The target was the protein-export chaperone SecB from Bacteroidota.

Target sequence: MTQNVGKQENLRFDGVKFYAVHFDILGEPAENTDINLDVTPKVFYHSETKFDIVYDVELTASDVFKINIRSVGYFELSQEILKNINIKKQLINTNAPAIAFPYIRSFISAFTANLGTIPSLTIPTHFFKGELEEFND

Starting minibinder sequence: QELPDAPVPLEDASGLSFEEKVARARELLARLKVRQARGEFDEHVDDIEEAYEEAVEEGDEEILERIIFFQQYLLNQ

Predicted complex (target, then binder):
Amino acid sequence: MTQNVGKQENLRFDGVKFYAVHFDILGEPAENTDINLDVTPKVFYHSETKFDIVYDVELTASDVFKINIRSVGYFELSQEILKNINIKKQLINTNAPAIAFPYIRSFISAFTANLGTIPSLTIPTHFFKGELEEFND
Amino acid sequence: QELPDAPVPLEDASGLSFEEKVARARELLARLKVRQARGEFDEHVDDIEEAYEEAVEEGDEEILERIIFFQQYLLNQ
């Protein structure tokens, strides 16, 4: 990984951790099996500056397989950016999820490539609308 | 005139028309592609281009606004 998307001091990215990875094989692959993707980012606030982006990913092919993954990306805003609420909201709702997403894509590609039972899968790019829901669990 | 390391304002694009958003995102993408050729932001630039093309095709102004803001952020790195 050669990208360094956290050099600007307004938003610092402190890495991603993967949790609760589940893979179930449900049946045999069929010709024209449809893959359904559900990606849901949520935000958890530790303080005015420190927050996490919690991604829940479900990747399913009906009656063939199901993959569930939870990842947590760790972020911190500079104190200076807190005075500009519009920029702060964009950093949280747009940039933080976009920064973490390639890590999730890379994990899924590597994970599925090593299963031997299904082809390697690469999830498509997602940009999310609106404000992130808060993570409450 | 293209200035690869010139500062880019972090501005909300919601006030732009749809066509202005398309043009702005395309301009910023071209600048990001110059930096991509130098080894910067490689995966993000491809992601942005794909999302841009889809947003233009669907007329999705909110996604274009998000793309523009993320592009501005990256260009200031």

All structures and binding effects described here were predicted by computation, and none should be taken as an experimental result.

The first step made the swap A51L in the starting design, which served as the template, meaning the best design so far. The binder's A51, in helix 2, rested against the target's F127. The variant was predicted to bind neither more strongly nor more weakly. Leucine kept F127 and also reached the target's T125, but the extra contact brought no evident gain, and alanine stayed.

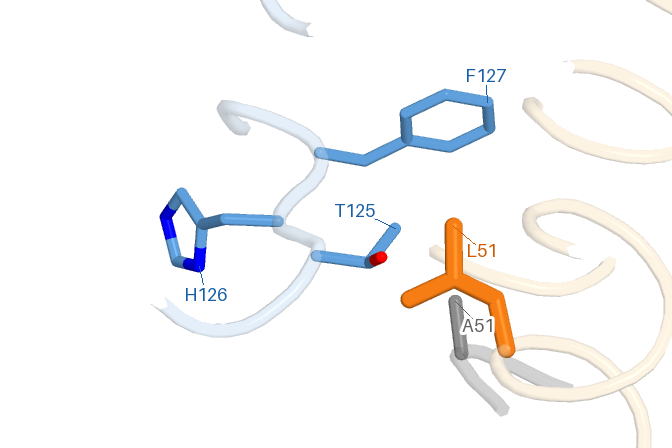
A51L beside target T125, H126 and F127, with the old side chain gray, the new one orange and the target's residues blue. Only one of the repeated predictions is pictured each time, with dashes for its possible hydrogen bonds; the description keeps to bonds found in a majority of the models.

Next came F41Y+R66L. The binder's F41, in a loop, had no steady contact with the target. R66, in helix 3, hydrogen-bonded to the target's T94 and to the backbone of N93, F128 and G130, and also lay against K129. In the predictions, the pair appeared neutral and was not kept. Y41 likewise stayed off the target, while L66 gave up the hydrogen bonds and leaned on target T94, F127 and K129. Nonpolar packing may have made up for the lost bonds, though neither swap was tried alone.

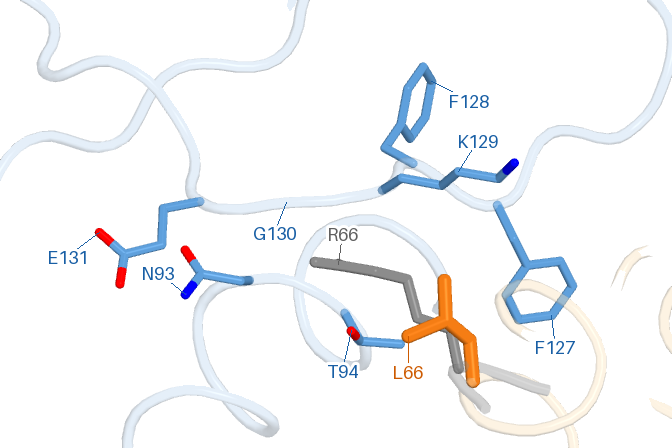
R66L with target N93, T94 and F127 through E131.

D47Q+F69W changed both contacting helices. The binder's D47, in helix 2, formed a salt bridge with the target's R105 and a hydrogen bond with T125; F69, in helix 3, lay against target I87, Q90 and N95. Predicted binding was preserved, and the template was unchanged. Q47 lost the salt bridge but hydrogen-bonded to T125 and the backbone of A98, and W69 hydrogen-bonded to N95. The binder's E50 replaced its E43 as a partner for R105, so gains and losses may have cancelled.

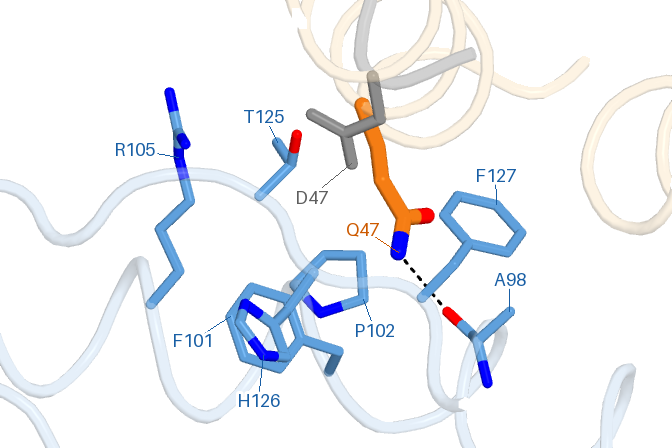
D47Q with target A98, P102, R105, T125 and F127.

F69G then removed the binder's ring from its place against target I87, Q90 and N95. Relative to the template, this made a better predicted binder, which became the new template. Glycine only grazed Q90 and N95, but the backbone of the binder's R66 gained a hydrogen bond to Q90, even as its bond to N93 was lost. Glycine usually destabilizes a helix, yet here the absence of a side chain may have let helix 3 settle more comfortably against the target.

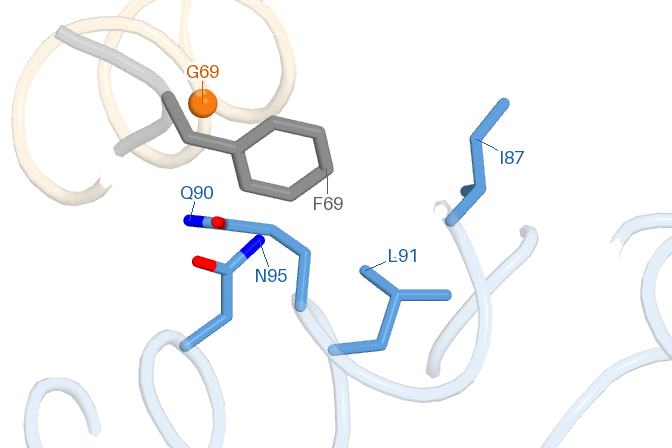
F69G with target I87, Q90, L91 and N95.

R66K followed. The binder's arginine now hydrogen-bonded to target Q90 through its own backbone, and also to T94 and the backbone of F128 and G130. The variant was predicted to be the stronger binder and was carried forward. Lysine retained all these bonds and packed against F128 in place of G130. With so little change in contacts the cause was uncertain, but its compact amine may have fitted the site more easily than arginine's broad guanidinium group.

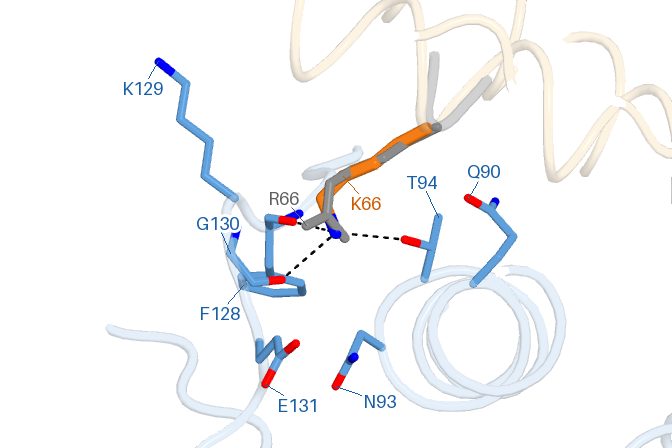
R66K with target Q90, N93, T94 and F128 through E131.

D47L+E62L replaced two of the binder's acids with leucine. D47 engaged target R105 and T125, while E62, in helix 3, lay along K129 and hydrogen-bonded to the backbone of G130. The pair appeared to compromise predicted binding severely and was discarded. L47 packed against target F101, P102, T125 and F127 without any polar bond, and L62 only brushed K129. The binder's K66 also lost its bonds to F128 and G130, suggesting that greasy contact was a poor substitute for this polar network.

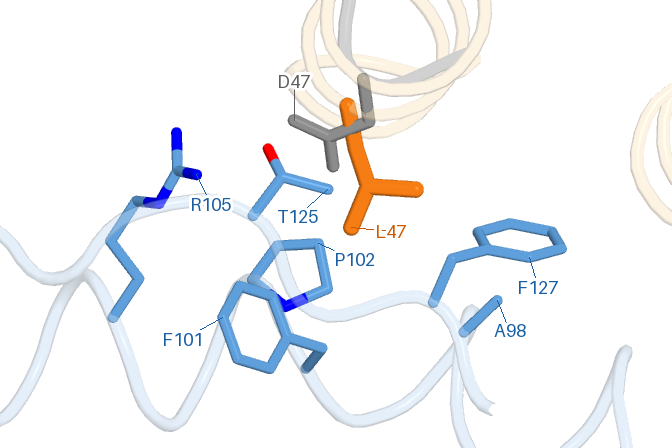
D47L with target A98, F101, P102, R105, T125 and F127.

A51L was tried again, now on the template carrying G69 and K66, where the binder's alanine still touched target F127. Predicted binding was greatly impaired, and the swap was dropped. Leucine contacted only F127, the binder's I67 came against the same ring, and K66 lost its bond to the backbone of G130. Since this swap had been harmless in the starting design, the changes in helix 3 may have left less room around F127.

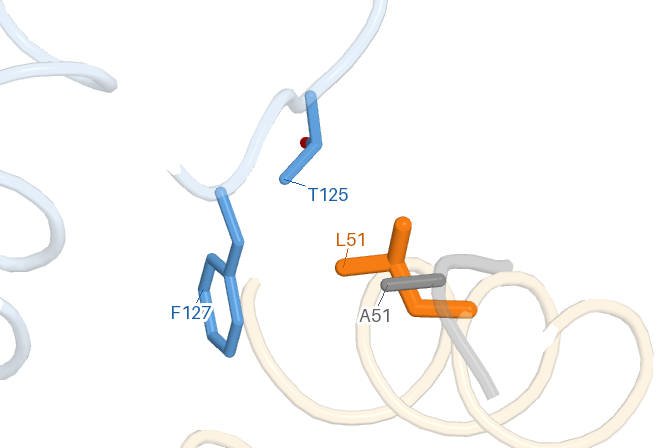
A51L with target T125 and F127.

E62L alone removed the binder's glutamate that lay on target K129 and bonded to G130. This made a poorer predicted binder than the template, so glutamate stayed. L62 found no steady contact, and the binder's K66 lost its bond to the backbone of F128. The acid probably helped hold this target loop in place. The loss was smaller than with D47L+E62L, implying that D47L had done additional harm in that pair.

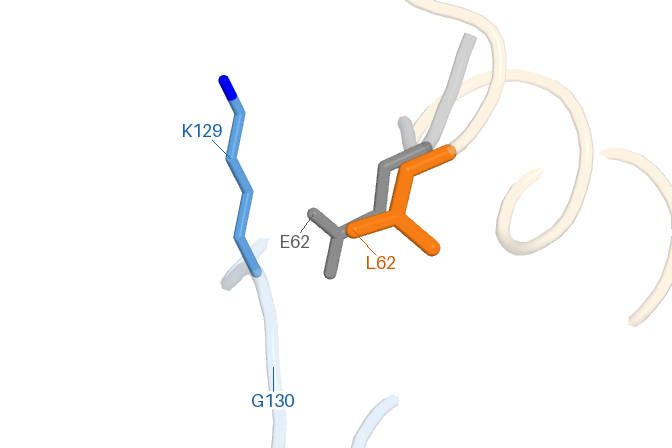
E62L with target K129 and G130.

E50Q+E58D altered two residues in the binder's helix 2. E50 only skimmed target T125, and E58 had no steady contact. The variant was predicted to be the stronger binder and became the template. Q50 lightly touched target P124 and T125, while D58 remained off the target. The contacts did not explain the gain, and neither swap could be credited alone.

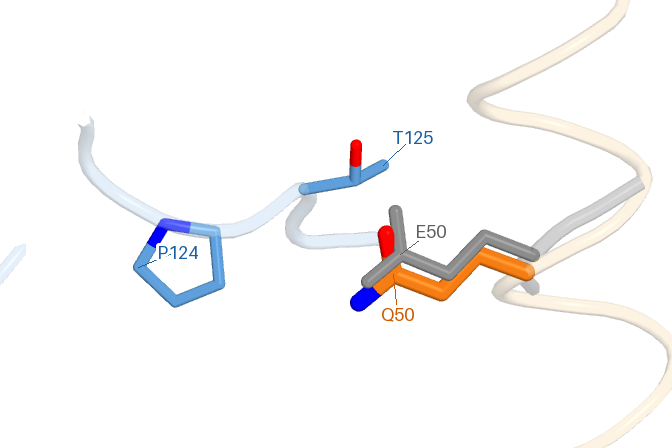
E50Q with target P124 and T125.

On this template, A51L once more enlarged the binder's alanine facing target F127. It appeared to compromise predicted binding heavily and was rejected. Leucine spread over target T125, H126 and F127, and the binder's K66 and I67 also met F127, but its H44 lost contact with target I99. Crowding at the ring may have shifted helix 2, so that added contact in one place cost contact in another.

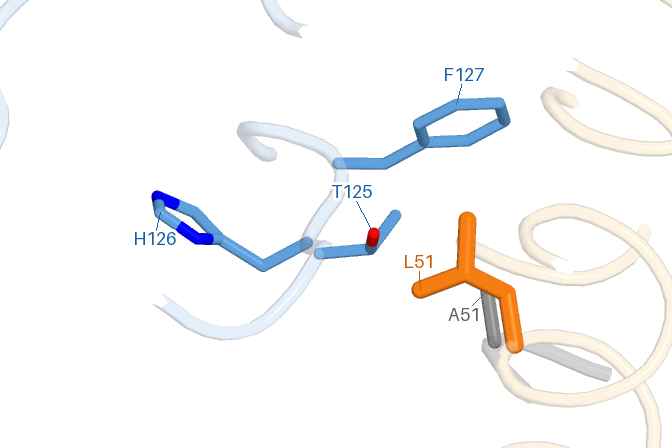
A51L with target T125, H126 and F127.

A51L+D60E combined that swap opposite target F127 with a change at the binder's D60, a loop residue that formed a salt bridge with target K129. Predicted binding was badly impaired, and the template stood. E60 kept the salt bridge, and L51 touched T125 and F127. The binder's K66 and I67 again met F127 while H44 left I99, so the leucine seemed sufficient to account for the loss.

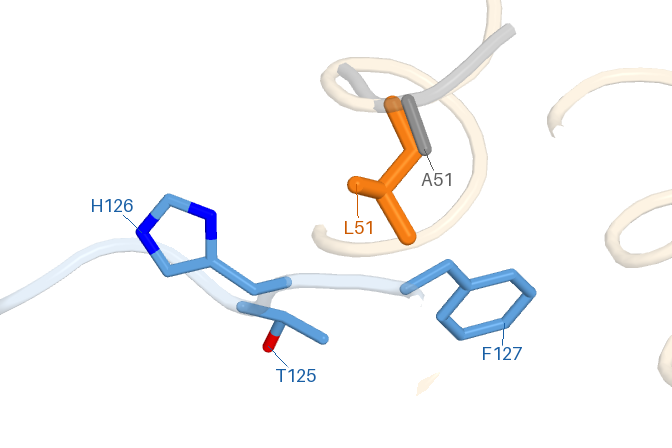
A51L, from A51L+D60E, with target T125, H126 and F127.

L10I+D60E changed two loop residues of the binder: L10, which rested on target I87, and D60, the partner of target K129. Relative to the template, the pair made a poorer predicted binder and was set aside. Both contacts survived, and the binder's I67 newly touched target F127. These contacts gave no clear reason for the decline, nor showed which swap caused it.

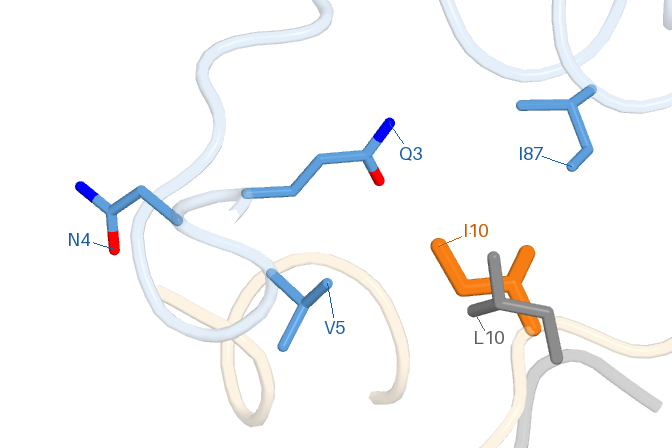
L10I with target Q3, N4, V5 and I87.

D60E was then made alone, lengthening the binder's acid opposite target K129 by a methylene group. The variant was predicted to be the weaker binder, so aspartate remained. The salt bridge persisted, and the binder's I67 again touched F127. The shorter, less flexible aspartate may have set a better spacing between the loops. This swap could also account for the preceding loss without any contribution from L10I.

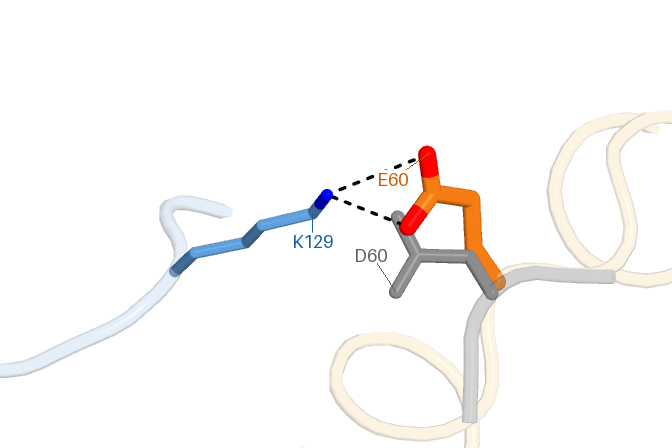
D60E with target K129.

Q77Y replaced the binder's C-terminal glutamine, which made only glancing contact with target K7 and Q8. It appeared to compromise predicted binding sharply and was not kept. Tyrosine merely brushed K7. Elsewhere, the binder's L10 met target N10 and its D12 bonded to target N86, while its H44 lost target I99. The ring found no pocket and may have disturbed the binder's seating, although its own contacts explained little.

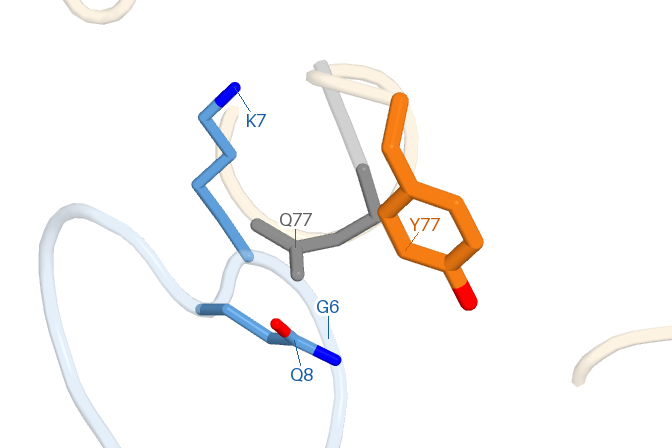
Q77Y with target G6, K7 and Q8.

K66W put a large ring system in place of the binder's lysine, which bonded to target Q90, T94, F128 and G130. Predicted binding was severely impaired, and lysine stayed. The variant could not be placed on the target with confidence, so no new contacts could be trusted. Arginine, leucine and lysine had all been accommodated here, which suggested that tryptophan was too bulky and rigid for the site.

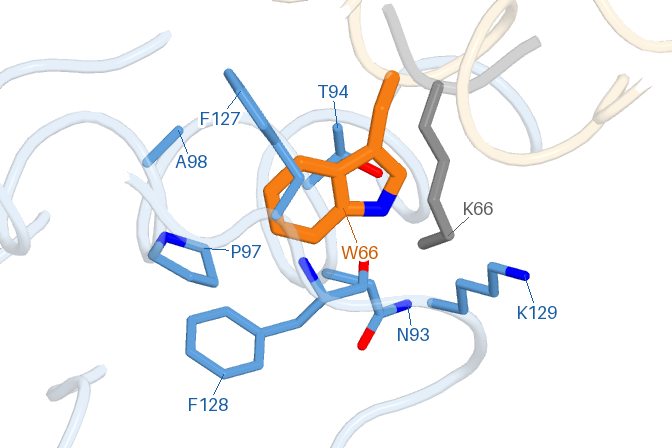
K66W with target N93, T94, P97, A98 and F127 through K129.

Y73H changed the binder's helix 3 tyrosine, which packed against target L11, L91, N95 and I99. The result was predicted to be an equivalent binder, and the template was retained. Histidine kept only N95. Losing the nonpolar contacts cost surprisingly little, perhaps because they contributed less than their extent suggested.

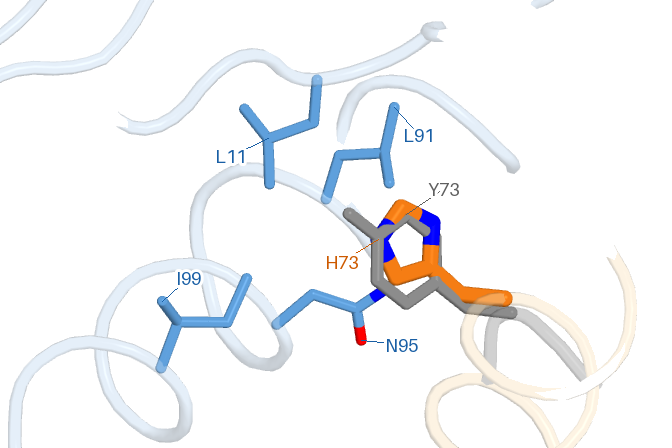
Y73H with target L11, L91, N95 and I99.

The best design overall carried E50Q+E58D+R66K+F69G. It was predicted to bind far better than the starting design, with a confidently modelled interface.

Final sequence: QELPDAPVPLEDASGLSFEEKVARARELLARLKVRQARGEFDEHVDDIEQAYEEAVEDGDEEILEKIIGFQQYLLNQ

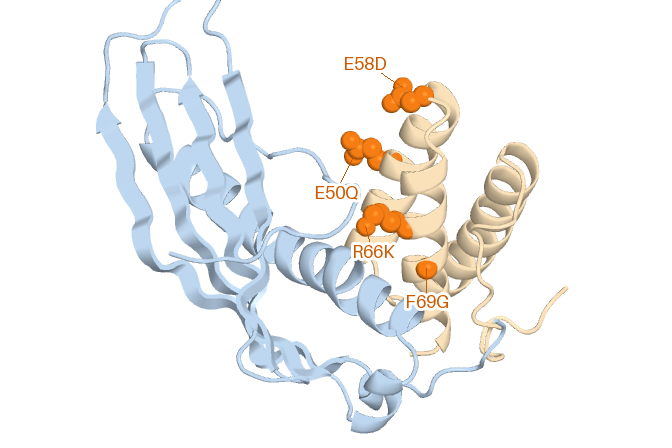
The final complex, with the target pale blue, the binder pale orange and side chains that differ from the start as orange spheres.

Taken together, the predictions favored polar anchors around a nonpolar center. In that center, the binder's F70 covered target A98, I99 and F127, with H44 on I99 and P102 and I63 on F127, although none of these binder residues was varied. Y73 extended the patch but could give way to histidine.

At the target's loop from F128 to G130, the predictions favored a slender lysine at binder position 66, a glutamate at 62 and a short aspartate at 60 facing K129. At target R105 and T125, the binder's E43 and D47 supplied the polar contacts; glutamine at 47 was tolerated in a paired swap, whereas leucine appeared harmful. Q50 and D58 were favored together, for reasons the contacts did not reveal.

The predictions also favored small residues, with glycine at binder position 69 opposite Q90 and N95 and, once helix 3 had changed, alanine at 51 opposite F127. The swaps to avoid were leucine at 51 in that setting, leucine at 62, glutamate at 60, tryptophan at 66 and tyrosine at 77. On this surface, a larger side chain never improved predicted binding, even when it touched more of the target.